The target is a TfoX/Sxy family protein from Rhodobacterales, possibly a single domain of it. Its binding site is formed mainly by β-strands, with adjoining loops, and the design that faces it is a helical minibinder of 68 residues.

Target sequence: MSVSDADIAFARDLFSPLGRITHRKMMGGATLYADGALFGLVDGDGAIYLRARGALAEFLADEGAAQFTYERNSETISMGYWSLPESALDDPEQAAMLARRAVTEG

Starting binder: SLEQVARDFIETFSEMGFTDPEKDGELFKKQLKQFVEDLSPAEKKEVYRHVIQVAPKWKKLAQELINQ

In silico complex, binder last:
């Protein structure tokens, strides 16, 4: 499935405290940028992921985040993107804090 | 910048494991066109030229997009 305009708009609005949020469509989803810095993506189902490695990735994994995956030639490929915690979907301050970490640590 | 757009595309596309122009070339062209769909024709061509510079193995495919 491909990402809806509504899911993109939700993500852009959620992260708006971070700065100017832009997106680019790719692979059925969209990449997200804050003032030009890549920090996350929205998949085709509307799930939001943050770009993360090291401490941020460990934190998100400890919070129960799922790593973004996709299928290629019958293989499952994992990327350095981790789902946004459910609590952050209702908490723009938390969402912005985590996304700021993605920009600086990612 | 239009160079950064090219770098962002290449980084994301390769992170997804698409690294072989023979196998992934049609997907490369499709996804790059989608990635820059909101840009003017002149801006698109500039992005495609930057792709050639930052990722030469994709040169033939990016040149095909320039020539459209």

All structures and effects described here come from computation rather than experiment. Each mutant is made from the best design so far, called the current lead, and compared with it. Mutations are always in the binder.

## Leu61→Gln

The predicted effect of Leu61→Gln on binding is positive. Neither side chain at this helix 4 position makes steady contact with the target, and binder Glu15 loses its salt bridge to target Arg51, so the contacts do not explain the gain. The mutant becomes the current lead.

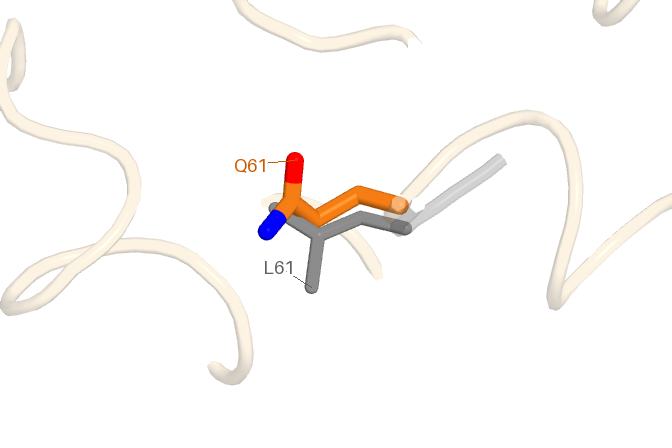
Leu61→Gln, with no target residue near enough to draw; close-ups show the old side chain in gray, the new one in orange and target residues in blue. Throughout, dashed lines are the polar contacts of just the one model drawn; some don't hold up in repeat predictions, and the text doesn't count them.

## Met16→Tyr

With Met16→Tyr, the binder likely ranks above the current lead. Methionine in helix 1 lies against target Met27, Tyr70 and Met79; tyrosine keeps these partners and also reaches Phe68. Its broad ring probably covers this aromatic and methionine-rich patch more fully, outweighing a lost salt bridge between binder Asp24 and target Arg72. The mutation is carried forward.

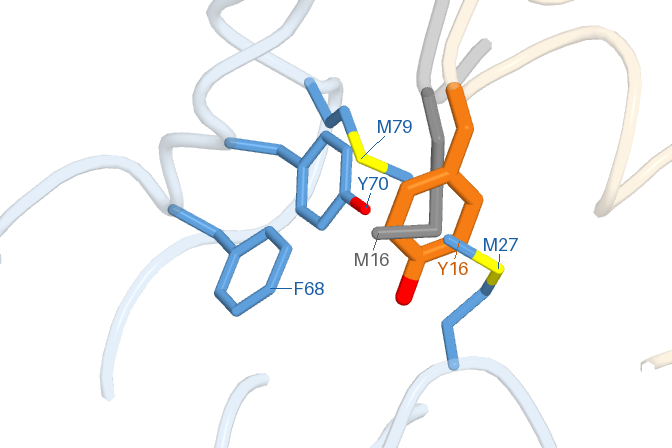
Met16→Tyr with target Met27, Phe68, Tyr70 and Met79.

## Tyr16→Asn

The Tyr16→Asn substitution is predicted to reduce affinity sharply. The mutant cannot be placed on the target with confidence, so its contacts are unknown. A short, polar amide is presumably a poor replacement for the ring against target Met27, Phe68, Tyr70 and Met79. Tyr16 is retained.

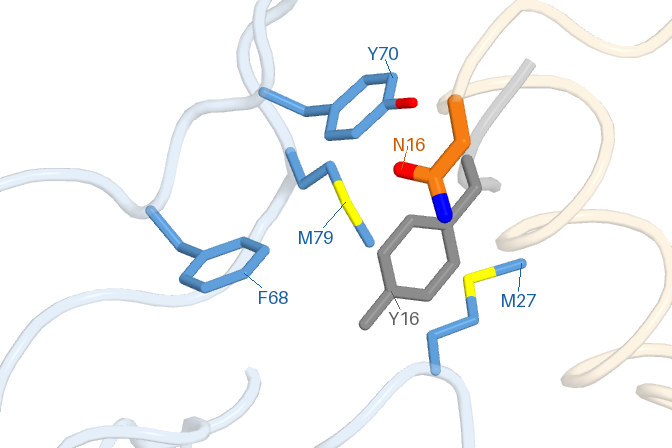
Tyr16→Asn with target Met27, Phe68, Tyr70 and Met79.

## Phe18→Trp

Phe18→Trp brings predicted binding far below that of the current lead. Both rings, in the loop after helix 1, touch target Met27, Tyr70 and Arg72. Hydrogen bonds even appear from binder Glu15 to target Tyr81 and from binder Tyr16 to target Tyr70, the latter involving backbone. The contacts do not account for the decline, though the larger indole may fit awkwardly. Phe18 stays.

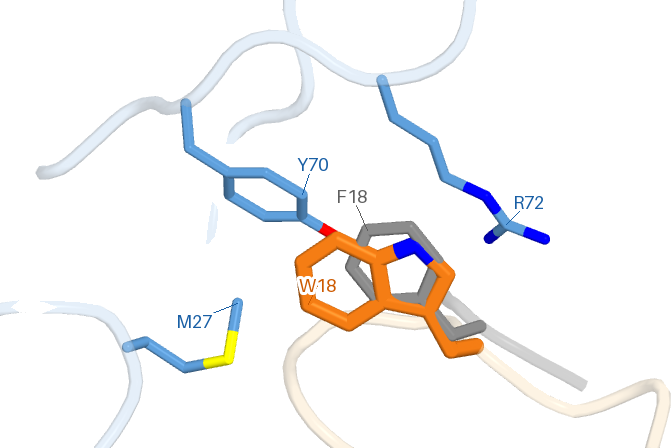
Phe18→Trp beside target Met27, Tyr70 and Arg72.

## Glu11→Pro

For Glu11→Pro, the computed change in binding is downward. Glutamate forms a salt bridge with target Arg51, whereas proline has no lasting target contact. Proline also lacks the backbone NH that a helix needs, so disturbance of helix 1 is a plausible cause. The mutant is set aside.

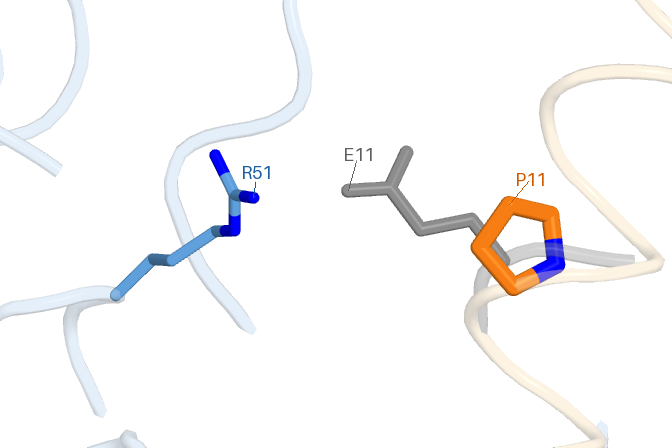
Glu11→Pro near target Arg51.

## Gln31→Ile

Predicted affinity after Gln31→Ile stands far below that of the current lead. Glutamine in helix 2 rests on target Met27 and hydrogen-bonds to its backbone. Isoleucine touches Met26 and Met27 but cannot make that bond, which probably matters more than the added nonpolar contact. Binder Val5 and Gln34 also leave target Arg24 and Lys25, respectively, while binder Glu15 and Tyr16 gain the hydrogen bonds seen with Phe18→Trp. Gln31 is kept.

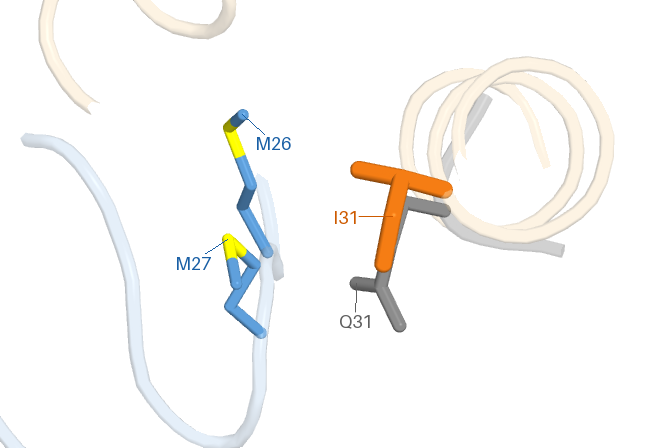
Gln31→Ile with target Met26 and Met27.

## Asp8→Phe

The predicted effect of Asp8→Phe is strongly negative. Aspartate in helix 1 sits against target Tyr33, but the mutant yields no reliable model of the complex. There may be too little room here for a phenyl ring. The current lead is unchanged.

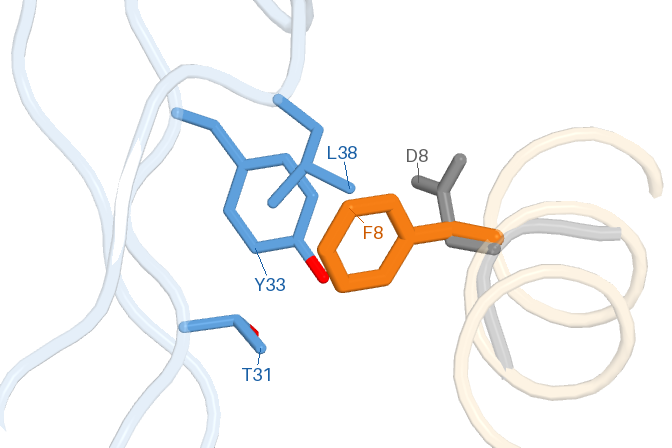
Asp8→Phe, laid onto the earlier design's pose, with target Thr31, Tyr33 and Leu38.

## Glu11→Gln

With Glu11→Gln, the binder likely ranks alongside the current lead. The salt bridge gives way to glancing contact with target Leu38 and Arg51, and binder Glu15 gains a hydrogen bond to target Tyr81. The charge thus seems dispensable, which points to the backbone as the problem with proline. Glu11 remains.

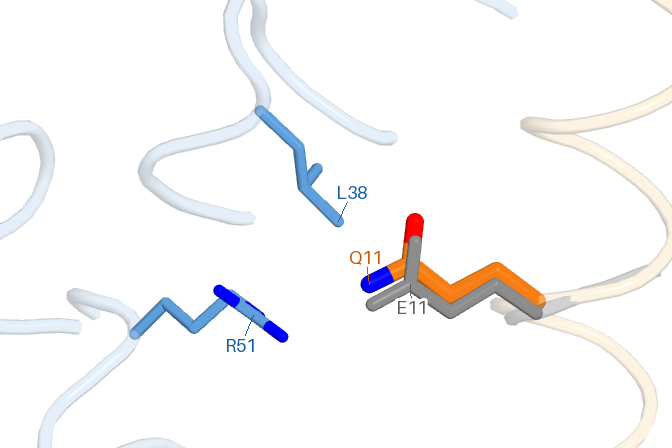
Glu11→Gln with target Leu38 and Arg51.

## Phe18→Tyr

The Phe18→Tyr substitution is predicted to be neutral for affinity. The ring still meets target Met27, Tyr70 and Arg72, and adds a hydrogen bond to Tyr70. Binder Phe13 also gains contact with target Met27, and binder Glu15 with target Met79, without net benefit. The site appears to accept a six-membered ring with or without a hydroxyl. Phe18 is retained.

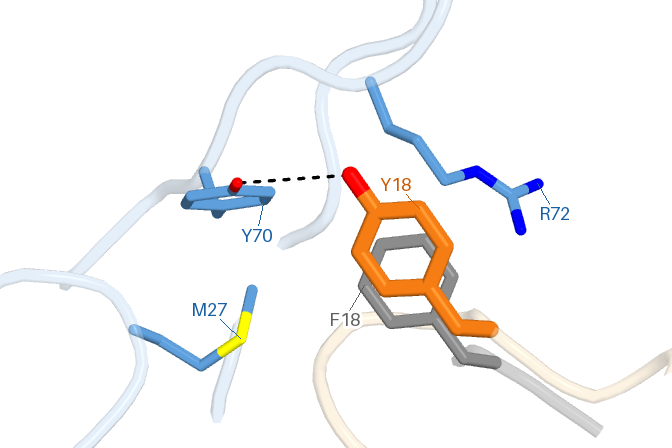
Phe18→Tyr with target Met27, Tyr70 and Arg72.

## Glu15→Leu

Glu15→Leu leaves modelled binding flat against the current lead. Glutamate in helix 1 only grazes target Arg51, Ile77, Met79 and Tyr81, while leucine settles against Phe68 and Tyr81. Binder Asp8 gains a hydrogen bond to target Tyr33 and contact with Leu38, and binder Glu11 bonds to target Tyr81. However, binder Tyr16 loses target Tyr70 and Met79, and binder Val5 loses target Arg24. Gains and losses seem to cancel, and the mutation is not kept.

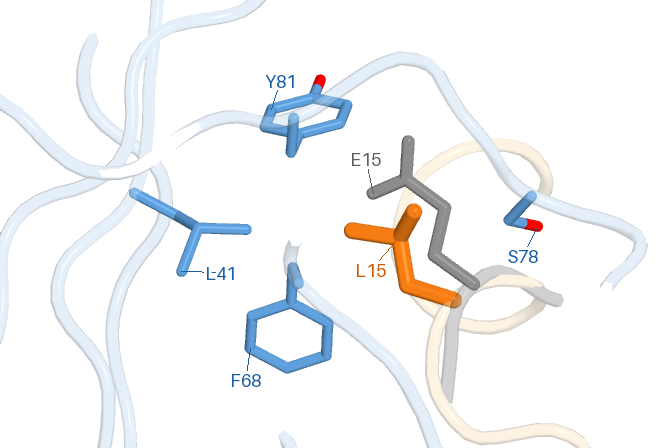
Glu15→Leu, with the old binder laid onto the new pose, beside target Leu41, Phe68, Ser78 and Tyr81.

## Thr12→Leu

For Thr12→Leu, the computed change in binding is upward. Threonine in helix 1 touches only target Met26, whereas leucine also reaches Thr31, Leu38 and Tyr81. The longer nonpolar side chain probably fills space that threonine leaves open on the strands, and leucine suits a helix well. Binder Glu15 gains contact with target Met79, while binder Asp8 leaves target Tyr33. This mutant becomes the current lead.

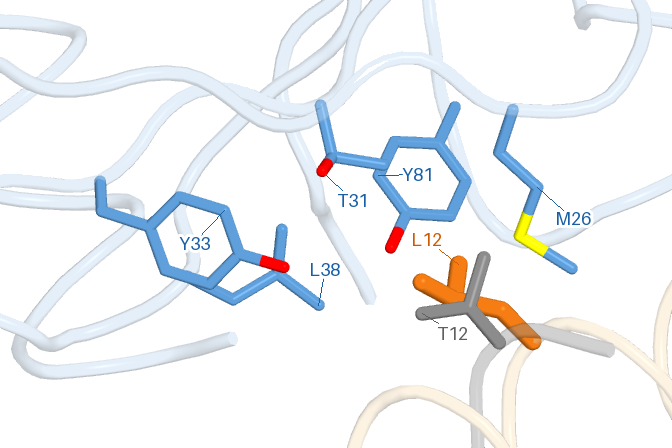
Thr12→Leu with target Met26, Thr31, Tyr33, Leu38 and Tyr81.

## Leu27→His

Predicted affinity after Leu27→His stands level with that of the current lead. Leucine in helix 2 merely brushes target Met27, and histidine lies more firmly against it. This contact appears peripheral, and Leu27 stays.

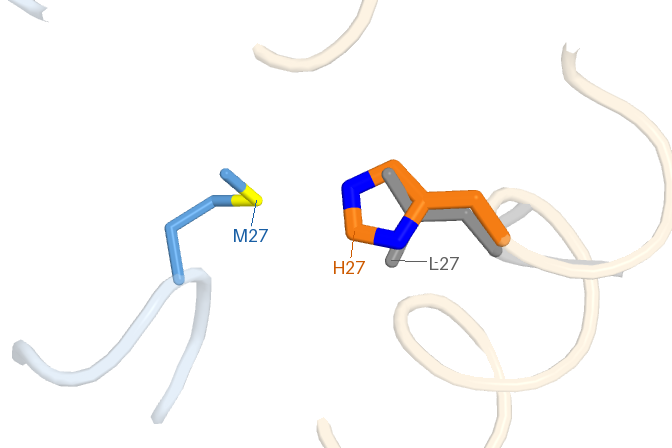
Leu27→His beside target Met27.

## Leu12→Lys

The predicted effect of Leu12→Lys is strongly negative. Lysine still touches target Met26, Thr31 and Tyr81 but loses Leu38. The likely cost is placing a charge, which prefers water, among the largely nonpolar groups that leucine covers. Leu12 is retained.

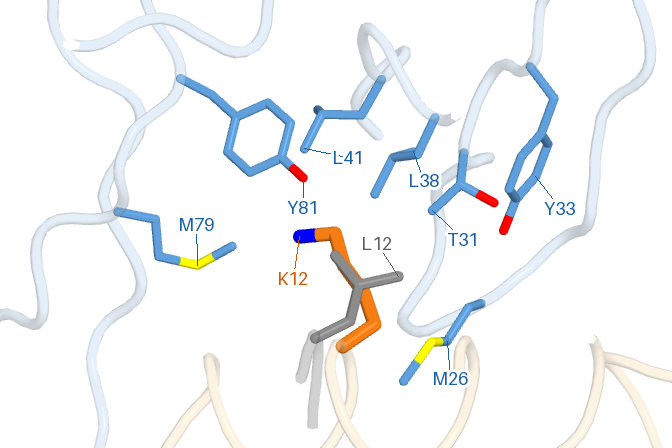
Leu12→Lys with target Met26, Thr31, Tyr33, Leu38, Leu41, Met79 and Tyr81.

## Asp38→Ser

With Asp38→Ser, the binder likely ranks about even with the current lead. Aspartate, in the loop after helix 2, forms a salt bridge with target Arg24, which serine hardly reaches. The ion pair may contribute little because water competes for both charges. Asp38 remains.

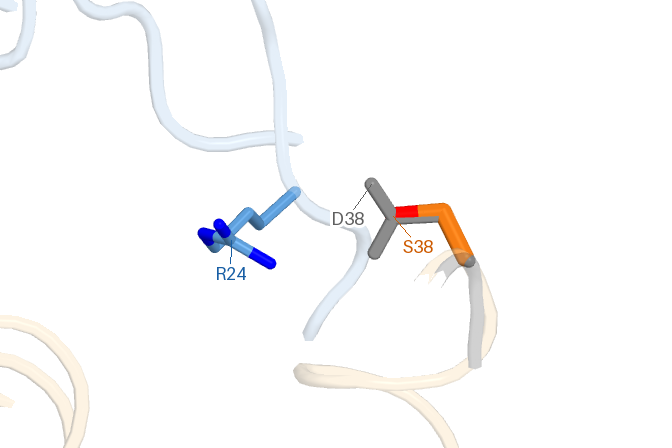
Asp38→Ser near target Arg24.

## Tyr16→Lys

The Tyr16→Lys substitution is predicted to reduce affinity greatly. Lysine keeps target Met27, Tyr70 and Met79 but misses Phe68. Binder Leu12 also loses target Thr31, while binder Asp8 gains packing and a hydrogen bond with target Tyr33. Methionine also missed Phe68 at only moderate apparent cost, so the charge on a hydrophobic patch is probably the greater problem. Tyr16 stays.

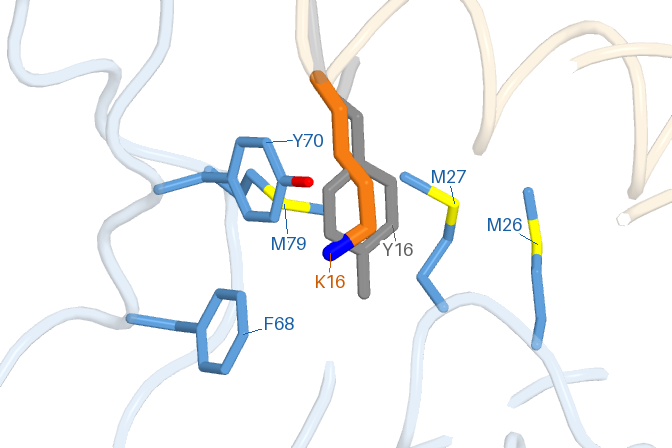
Tyr16→Lys with target Met26, Met27, Phe68, Tyr70 and Met79.

## Asp8→Val

Asp8→Val leaves predicted binding essentially unchanged. In the current lead, aspartate lies against target Leu38; valine touches Tyr33 instead, and binder Leu12 loses its own contact with target Leu38. Taken with the phenylalanine mutant, this suggests that size matters more than charge here. The mutation is not carried forward.

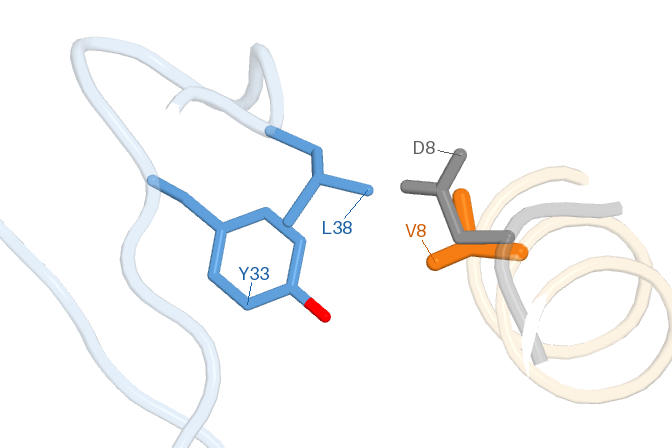
Asp8→Val with target Tyr33 and Leu38.

## Phe18→Trp with Leu12 present

For Phe18→Trp in this background, the computed direction is downward, though less steeply than before. Tryptophan again touches target Met27, Tyr70 and Arg72, just as phenylalanine does. The contacts offer no explanation, but the repeated decline is consistent with a site that accommodates a single ring better than a fused pair. Phe18 is kept.

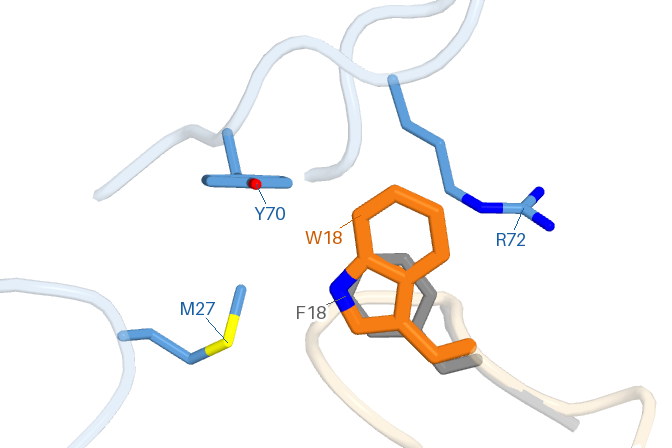
Phe18→Trp with target Met27, Tyr70 and Arg72.

## Glu11→Asp

Expected affinity after Glu11→Asp stands level with that of the current lead. The shorter acid loses the salt bridge to target Arg51 and finds no other steady partner, while binder Leu27 comes to rest on target Met27. As with glutamine, the bridge seems unnecessary. The current lead is unchanged.

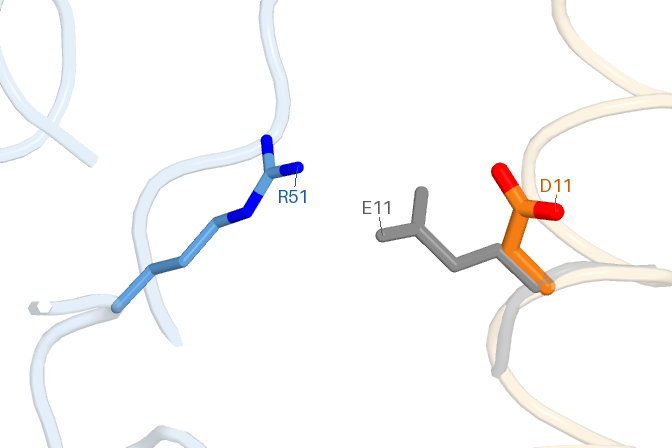
Glu11→Asp near target Arg51.

## Gln31→Trp

The predicted effect of Gln31→Trp is strongly negative. Like isoleucine, tryptophan lies on target Met26 and Met27 without the hydrogen bond to the Met27 backbone, and binder Glu15 loses target Met79. Side chains of very different shape thus share both the missing bond and the large decline, suggesting that the glutamine amide is an important anchor. Gln31 is retained.

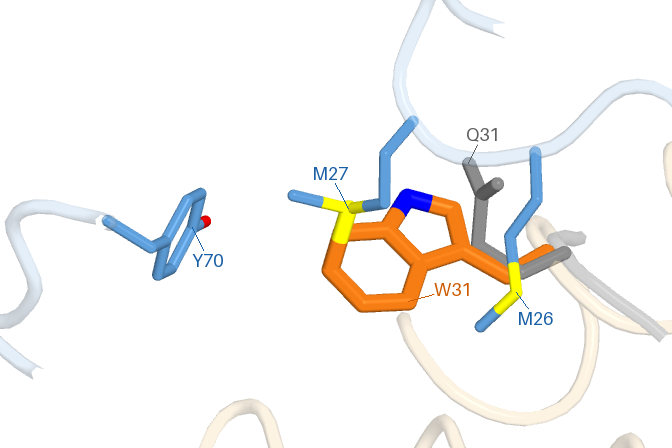
Gln31→Trp with target Met26, Met27 and Tyr70.

## The resulting design

The best design overall is Thr12→Leu/Met16→Tyr/Leu61→Gln. It is predicted to bind far better than the starting binder, and its interface is modelled with confidence.

Final binder: SLEQVARDFIELFSEYGFTDPEKDGELFKKQLKQFVEDLSPAEKKEVYRHVIQVAPKWKKQAQELINQ

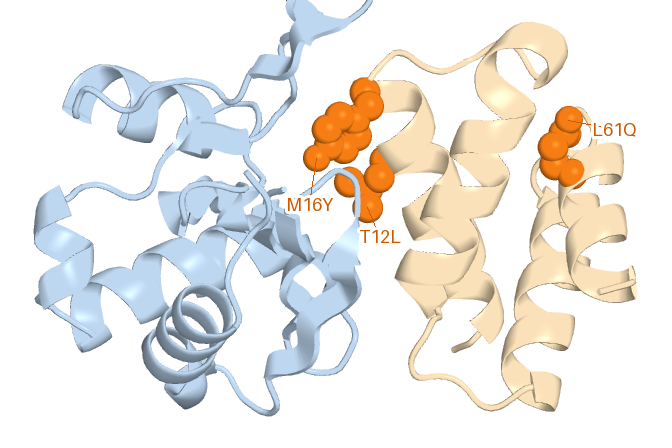
The final complex, with the target in pale blue, the binder in pale orange and side chains that differ from the start as orange spheres.

The predictions favor a binder that covers target Met26, Met27 and their nonpolar neighbours with well-sized hydrophobic side chains. These are leucine at binder position 12, reaching target Thr31, Leu38 and Tyr81; tyrosine at 16, spanning target Met27, Phe68, Tyr70 and Met79; and phenylalanine or tyrosine at 18, against target Tyr70 and Arg72. They also favor glutamine at 31, bonded to the target Met27 backbone. Binder Phe9, Phe13 and Phe35 surround target Met26 but remain untested, and the benefit of binder Gln61 is unexplained.

The salt bridges from binder positions 11 and 38 appear optional, and positions 15 and 27 tolerate the replacements tried. The predictions argue against lysine at 12 or 16, a short polar residue at 16, bulky rings such as phenylalanine at 8 or tryptophan at 18, proline within helix 1, and trading the hydrogen bond at 31 for hydrophobic contact.